The target is a type II toxin-antitoxin system RelE/ParE family toxin from Chitinophagaceae.

Target sequence: MIVRWSKRAQSELQLAYDYIKLDSSQNAEKVKDKLISRTETLAAFPEIYPLDKYKINNRGRYRAFVLYHYRISYKVMKDAVLIVRLRHTSMSPLSY

Starting antibody Fv, with heavy (HC) and light (LC) chains each numbered sequentially: VH: EVQLVESGGGLVKPGGSLKLSCAASGFTVDEYFMSWVRQTPEKRLEWVAMIFQDTGKEYYPDSVKGRFTISRDNAKNTLYLQMSSLRSEDTAMYYCARGSVLKGIQYWGQGTLVTVSA VL: DIQMTQSPASQSASLGESVTITCLASQTVQKFFAWYQQKPGKSPQLLIYAADKLADGVPSRFSGSGSGTKFSFKISSLQAEDFVSYYCQQIYNSSITFGGGTKLEIK

In silico complex, binder last:
């Protein structure tokens, strides 16, 4: 099982990184690395996190976790875990 | 300093129950992936339970599923293994363990012996 | 579940020699793989994680390699304290499985 990032999630990670970098380049790198590293764990334990309560009509494939005040949403597929969203927890959740 | 100290082992008859404890210090038990690993008299290592740090999600192998329950008490900083319907093949040294999925099991206690015999 | 086949079950060697221990997984575990040392009367100790990364404080004479289904562990220039037991371990697909172990004995 591999971990893939959607184009939207990649852009959202970059935006989070750029936002943190305004305050601290070192902290931006640390947070980015920890978020990516945590998603790599999902290849071994895809169902470790609970179902995503913000996913419309979630039929058990979408899950989410929070790290460093970012909510990361992902989809469990047969051969992959797809990272679909990454948003700061102070932002309003968006449906997807 | 990280320490894990197991207790609660002993002699028990088949079909019996036993609750193991693991007192943790130097960290809090909900910060890390915690597990119980046993070593049989034949020196085989077998994972028997794990509890994930932030969600508390529990995982068990089929050999103990339904008979063993891992839990933690964050106020006492203690990990537990509730064992029931014990069988002779459950005889082993039981280790409390702290680790991570990416970096393996970095800390092990010294173990507590469980003997299941008539 | 993922089965781990560790070989050899025992190995004799002399001081200063090198040994290699192999583990085969029944299905891919990628690099979610570790090696442990166990001295008599002690709990296991982590040596290698992520298939090829040394744990903190582990001497460089220990090394690991492999990914997927085949993993190797090597000890170069064996020292007296290395003649103990070794275990491989996978952590993949919501499970943990250990190999059967290898006892390393001095010739």
């Amino acid at each position: 099982m591999i971990v893939r990032w959607s184009k939207r999630a990649q852009s959202e990670l970059q935006l989070a990184y750029d936002y943190i970098k305004l305050d601290s380049s070192q902290n931006a790198e640390k947070v980015k690395d920890k978020l990516i590293s945590r998603t790599e764990t999902l290849a071994a334990f895809p169902e470790i996190y609970p179902l995503d309560k913000y996913k419309i009509n979630n039929r058990g494939r979408y899950r989410a976790f929070v790290l460093y005040h970012y909510r990361i949403s992902y989809k469990v597929m047969k051969d992959a875990v797809l990272i679909v969203r990454l948003r700061h927890t102070s932002m309003s959740p968006l449906s997807y | 300093e990280v320490q894990l100290v197991e207790s609660g082992g002993g002699l028990v008859k088949p079909g019996g129950s036993l609750k193991l404890s693991c007192a943790a210090s130097g960290f809090t038990v909900d910060e890390y992936f915690m597990s119980w690993v046993r070593q049989t008299p034949e020196k085989r290592l077998e994972w028997v339970a794990m509890i994930f740090q932030d969600t508390g999600k529990e995982y068990y192998p089929d050999s103990v599923k339904g008979r063993f329950t891992i839990s933690r008490d964050n106020a006492k900083n203690t990990l537990y293994l509730q064992m029931s319907s014990l069988r002779s093949e459950d005889t082993a040294m039981y280790y409390c363990a702290r680790g991570s999925v990416l970096k393996g099991i970095q800390y092990w206690g010294q173990g507590t012996l469980v003997t299941v015999s008539a | 579940d993922i089965q781990m086949t560790q070989s050899p079950a025992s190995q004799s060697a002399s001081l200063g020699e090198s040994v290699t221990i192999t583990c085969l997984a029944s299905q891919t575990v990628q690099k979610f793989f570790a090696w442990y040392q166990q001295k008599p009367g002690k709990s296991p100790q982590l040596l290698i994680y992520a298939a090829d990364k040394l744990a903190d404080g582990v001497p460089s004479r220990f090394s690991g390699s492999g990914s997927g289904t085949k993993f190797s562990f090597k000890i170069s220039s064996l020292q007296a304290e290395d003649f103990v037991s070794y275990y491989c371990q996978q952590i993949y697909n919501s499970s943990i499985t250990f190999g059967g172990g290898t006892k390393l004995e001095i010739k």

All structures and binding effects here come from computation, not measurement.

Candidate 1 is LC S94K, in CDR-L3. The serine packs on target F45 and shares a backbone-to-backbone hydrogen bond with target A44. Predicted binding is on par with that of the starting design, which remains the working design. The lysine still packs on F45, perhaps through its aliphatic stem, but the hydrogen bond goes, as does the contact of HC L102 with target S37. Why these losses cost so little is unclear.

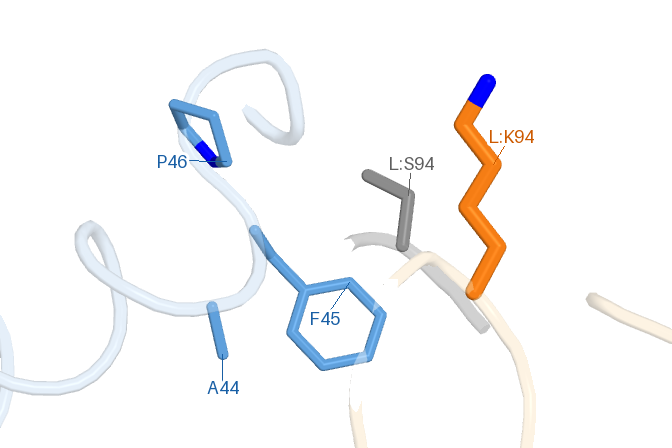
LC S94K near target A44, F45 and P46, with the old side chain gray, the new one orange and the target's residues blue. The close-ups each come from a single predicted structure, whose polar contacts are dashed; the text follows the consensus of the predictions, so the two can differ.

Candidate 2 is HC V101L/LC Y92F. V101, in CDR-H3, packs on target T41 and F45, while Y92, in CDR-L3, packs on target A44 and hydrogen-bonds to the backbone of target M1. After these mutations, the binder is predicted to hold on more loosely than the working design does. The pose is too uncertain to read contacts from. Leucine branches farther from the backbone than valine and phenylalanine lacks the hydroxyl, but the two effects cannot be separated.

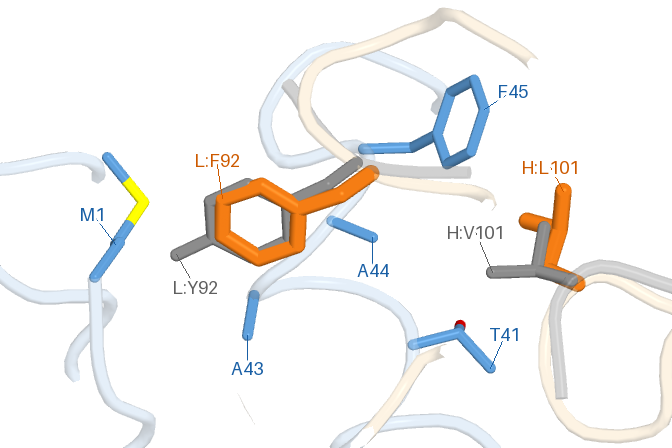
HC V101L/LC Y92F beside target M1, T41, A43, A44 and F45.

Candidate 3 is HC D54L, in CDR-H2, where the aspartate forms a salt bridge with target R38 and packs on target Y49. In the prediction, this mutant looks like a step backward. It has no reliable placement on the target. Leucine is similar in shape but uncharged, so the likely cost is leaving R38 without this acidic partner.

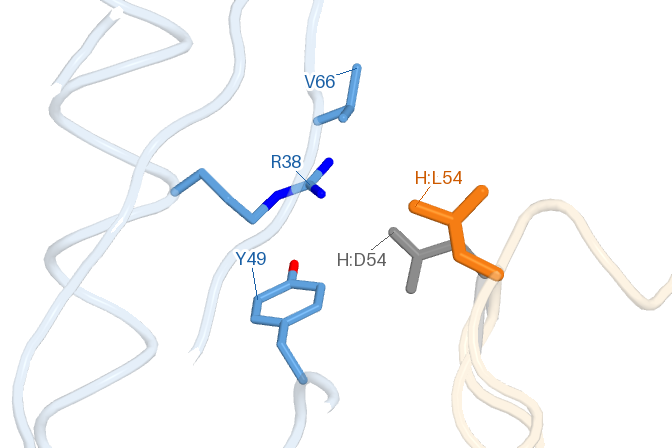
HC D54L, laid onto the earlier design's pose, with target R38, Y49 and V66.

Candidate 4 is LC F32G, in CDR-L1. The ring lies against A43 and A44 at the end of a target helix. With glycine in place, computed binding falls. No dependable pose emerges. Two alanines offer a low, nonpolar surface that an aromatic ring can cover, and removing the side chain probably leaves it bare.

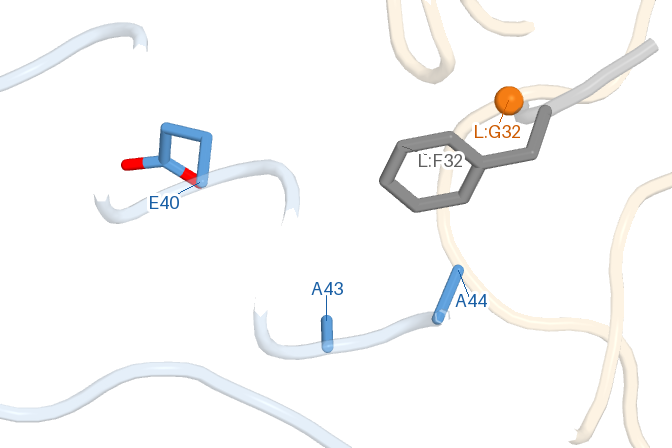
LC F32G next to target E40, A43 and A44.

Candidate 5 is LC S94T, at the serine that contacts target A44 and F45. The mutation is expected to leave the binder gripping the target less tightly. Its binding geometry is unresolved. Since the much longer lysine is tolerated, size alone is a poor explanation, and threonine's branch next to the backbone may instead crowd this part of the loop.

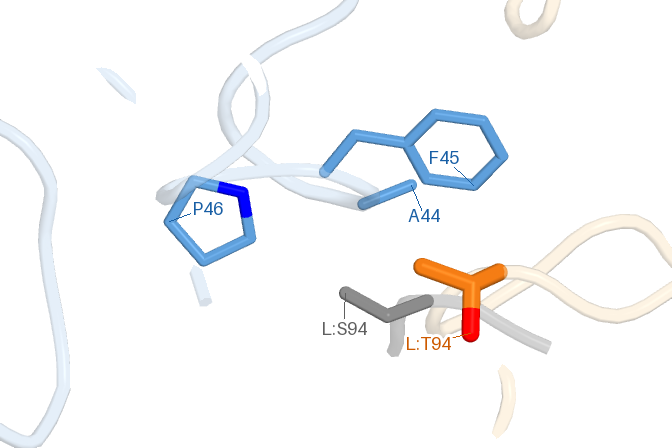
LC S94T by target A44, F45 and P46.

Candidate 6 is HC V101L/LC Y92I, replacing the valine on target T41 and F45 and the tyrosine on target M1 and A44. The predicted outcome for target engagement is a loss. Again the complex is too uncertain to interpret. V101L is common to this candidate and candidate 2, which makes it a suspect, but both also alter Y92.

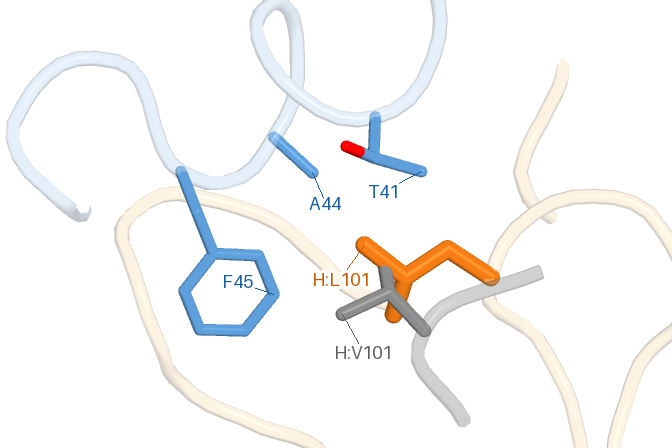
The HC V101L mutation with target T41, A44 and F45.

Candidate 7 is HC K57R, in CDR-H2. The lysine hydrogen-bonds to the backbone of target E47, packs on target I48 and sits near the like-charged target R63. Modelled binding is about equal to that of the working design, so the lysine stays. Arginine reproduces both contacts and the unfavorable charge pairing, which probably explains the tie. HC L102 also picks up target T41, with no evident benefit.

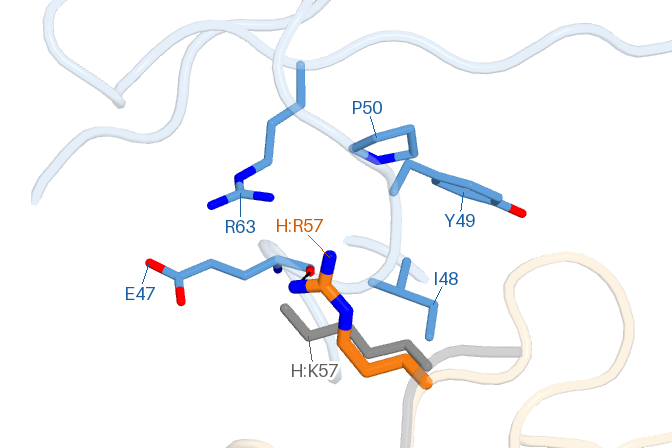
HC K57R among target E47, I48, Y49, P50 and R63.

Candidate 8 is LC Y92G alone, removing the side chain at the position that contacts target M1 and A44. After this mutation, the binder is predicted to hold the target more tightly, and it becomes the working design. The glycine only grazes A44, and the hydrogen bond to M1 is gone, so the contacts do not account for the gain. Less bulk or more backbone freedom may let CDR-L3 settle better.

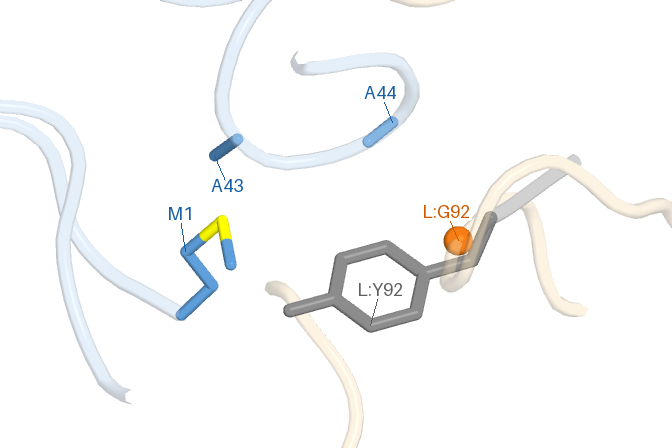
LC Y92G with target M1, A43 and A44.

Candidate 9 is HC F52K/Y59S, both in CDR-H2. In the working design, F52 packs on target I48 and Y59 on target F45. This mutant looks like a large step backward in the prediction. No trustworthy pose is found. Trading two rings for a charged and a small polar side chain probably uncovers the hydrophobic part of this target loop, though each mutation's share is unknown.

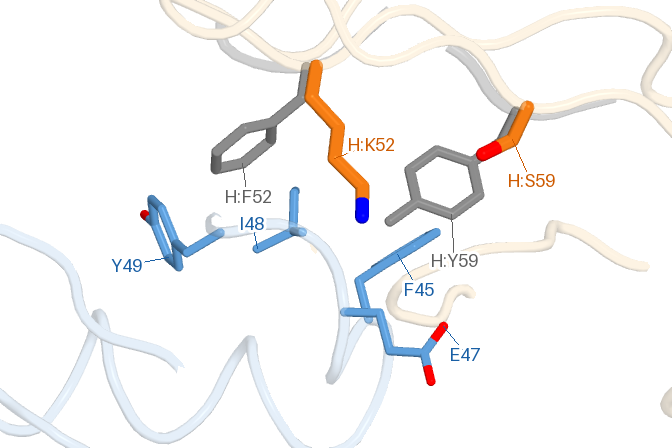
HC F52K/Y59S, laid onto the earlier design's pose, with target F45, E47, I48 and Y49.

Candidate 10 is HC T55Y, in CDR-H2, where the threonine packs only on target Y49. With tyrosine in place, predicted binding rises, and the mutation joins LC Y92G in the working design. The ring keeps Y49 and reaches target P50 and F65, and the residue hydrogen-bonds to the backbone of V66 in a target strand. Tyrosine suits such a site because it offers both a broad nonpolar face and a polar tip. The added contacts apparently outweigh the loss of the hydrogen bond from HC K57 to target E47.

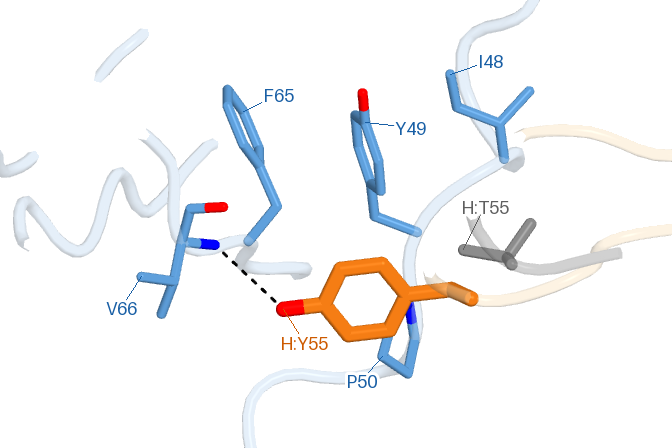
HC T55Y against target I48, Y49, P50, F65 and V66.

Candidate 11 is HC V101I/LC S94Y. The valine packs on target T41 and F45, and the serine contacts target F45 and the A44 backbone. The pair is expected to leave the binder attached far less tightly. I101 keeps the valine's partners. Y94 packs on target F45 and E47 and hydrogen-bonds to the E47 backbone, but loses the bond to A44. HC Q53 gains target R38, while HC Y59 comes off F45. The new ring may be displacing Y59, although neither mutation is isolated.

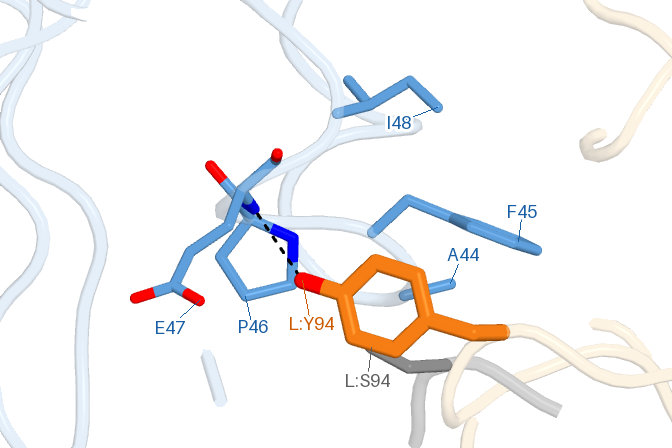
The LC S94Y mutation near target A44, F45, P46, E47 and I48.

Candidate 12 is LC S95P, at a CDR-L3 serine that only brushes target F45. The computed outcome is a large loss of engagement. Proline makes no stable contact, and three others disappear: LC F32 with target A44, LC I91 with target F45, and HC L102 with target T41. Its constrained backbone probably reshapes the loop and shifts the docking, so even a residue with little direct contact can matter.

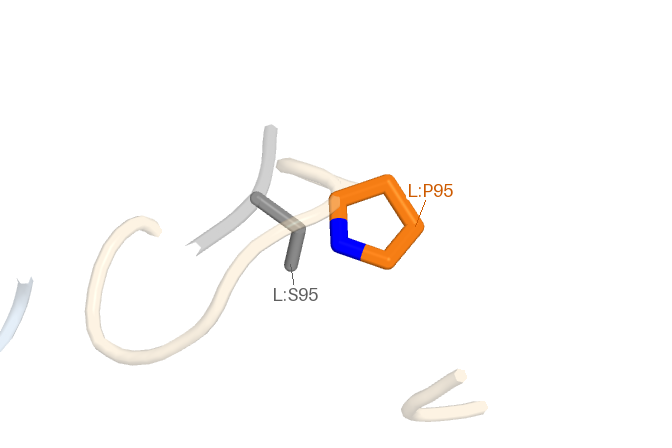
LC S95P, with no target residue close enough to be drawn.

Candidate 13 is HC Y59H/LC N93R. Y59 packs on target F45, and N93, in CDR-L3, shares a backbone hydrogen bond with target A44. Predicted binding is weaker than that of the working design. Both new residues make only glancing contact with those partners. HC Q53 gains target R38 and LC S94 adds a hydrogen bond to the A44 backbone, evidently without making up the difference. The smaller, more polar histidine may cover F45 poorly, or the arginine may disturb the loop.

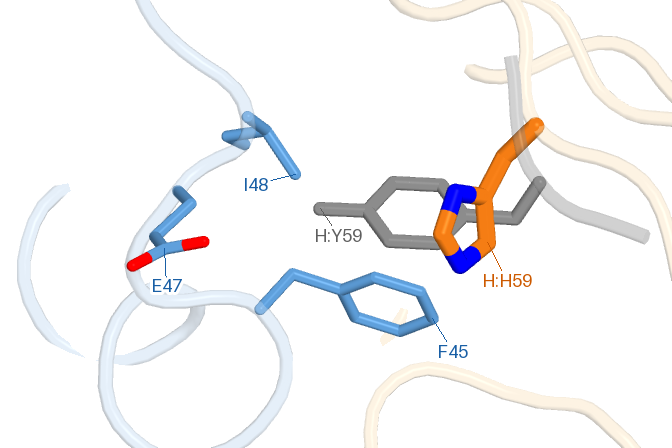
The HC Y59H mutation beside target F45, E47 and I48.

Candidate 14 is HC V101I/LC G92D, changing the valine on target T41 and F45 and the glycine that grazes target A44. After these mutations, the binder is modelled as holding on far more loosely. I101 retains both contacts, D92 hardly reaches target A43 and A44, and HC Y55 loses its hydrogen bond to target V66. A carboxylate beside two alanines finds no charged partner there, and it also takes away glycine's flexibility. Either could hurt, though the aspartate is not tested alone.

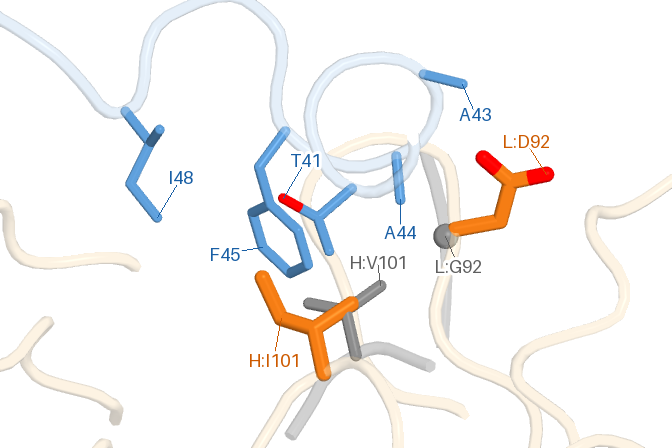
HC V101I/LC G92D with target T41, A43, A44, F45 and I48.

Candidate 15 is HC Y32P/V101I. Y32, in CDR-H1, has no lasting contact with the target, and V101 packs on target T41 and F45. In the prediction this mutant looks like an improvement, and both mutations are carried forward. P32 also stays off the target, and I101 keeps the same partners. HC D30 gains a salt bridge with target K34, and LC S94 adds a hydrogen bond to the target A44 backbone. Proline may set CDR-H1 in a shape that presents D30, while isoleucine keeps valine's branching and adds a carbon. Neither can be credited alone, but the result suggests that the large losses in candidates 11 and 14 involve the mutations paired with V101I.

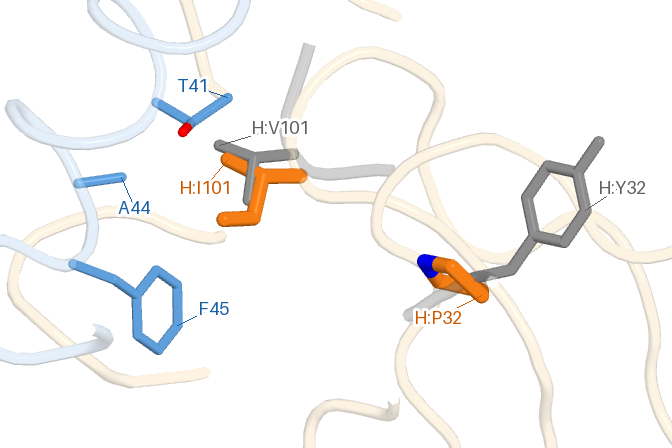
HC Y32P/V101I, with target T41, A44 and F45 drawn.

The best design overall carries HC Y32P/T55Y/V101I and LC Y92G. It is predicted to bind far better than the starting design, and its interface is modelled with confidence.

Final sequence: VH: EVQLVESGGGLVKPGGSLKLSCAASGFTVDEPFMSWVRQTPEKRLEWVAMIFQDYGKEYYPDSVKGRFTISRDNAKNTLYLQMSSLRSEDTAMYYCARGSILKGIQYWGQGTLVTVSA VL: DIQMTQSPASQSASLGESVTITCLASQTVQKFFAWYQQKPGKSPQLLIYAADKLADGVPSRFSGSGSGTKFSFKISSLQAEDFVSYYCQQIGNSSITFGGGTKLEIK

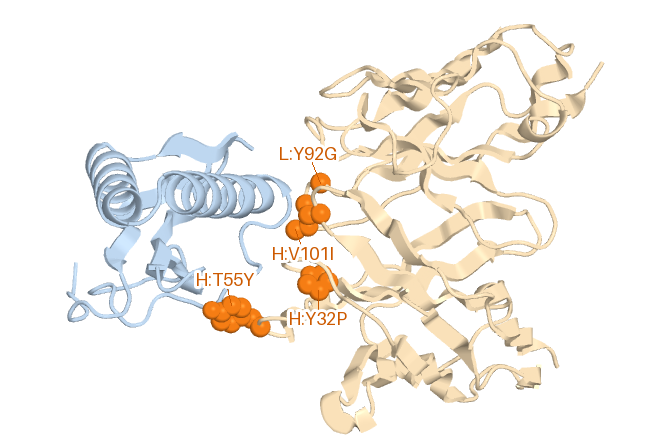
The whole final complex, with the target pale blue, the binder pale orange and the side chains that differ from the start as orange spheres.

The predictions favor a binder that surrounds target F45 and I48 with hydrophobic and aromatic side chains. HC M50, F52, Y59 and I101, with LC I91 and S94, pack around F45, and HC F52 and K57 cover I48, where arginine serves as well as lysine. A tyrosine at HC 55 extends the interface over target Y49, P50 and F65 to the V66 backbone. Along the target helix, the modelled preference is for acidic partners at the basic residues, with HC D30 on K34 and HC E31 and D54 on R38. Nonpolar cover suits the rest, with HC I101 and L102 on T41 and LC F32 on A43 and A44. In CDR-L3, glycine is favored at 92, and serine at 94 supports hydrogen bonding to the target A44 backbone.

The predictions argue against removing the charge at HC 54 or the ring at LC 32, replacing the HC 52 and 59 aromatics together with polar residues, and placing threonine at LC 94 or proline at LC 95. Leucine at HC 101, histidine at HC 59, aspartate at LC 92, arginine at LC 93 and tyrosine at LC 94 also call for caution, although each is seen only alongside another mutation.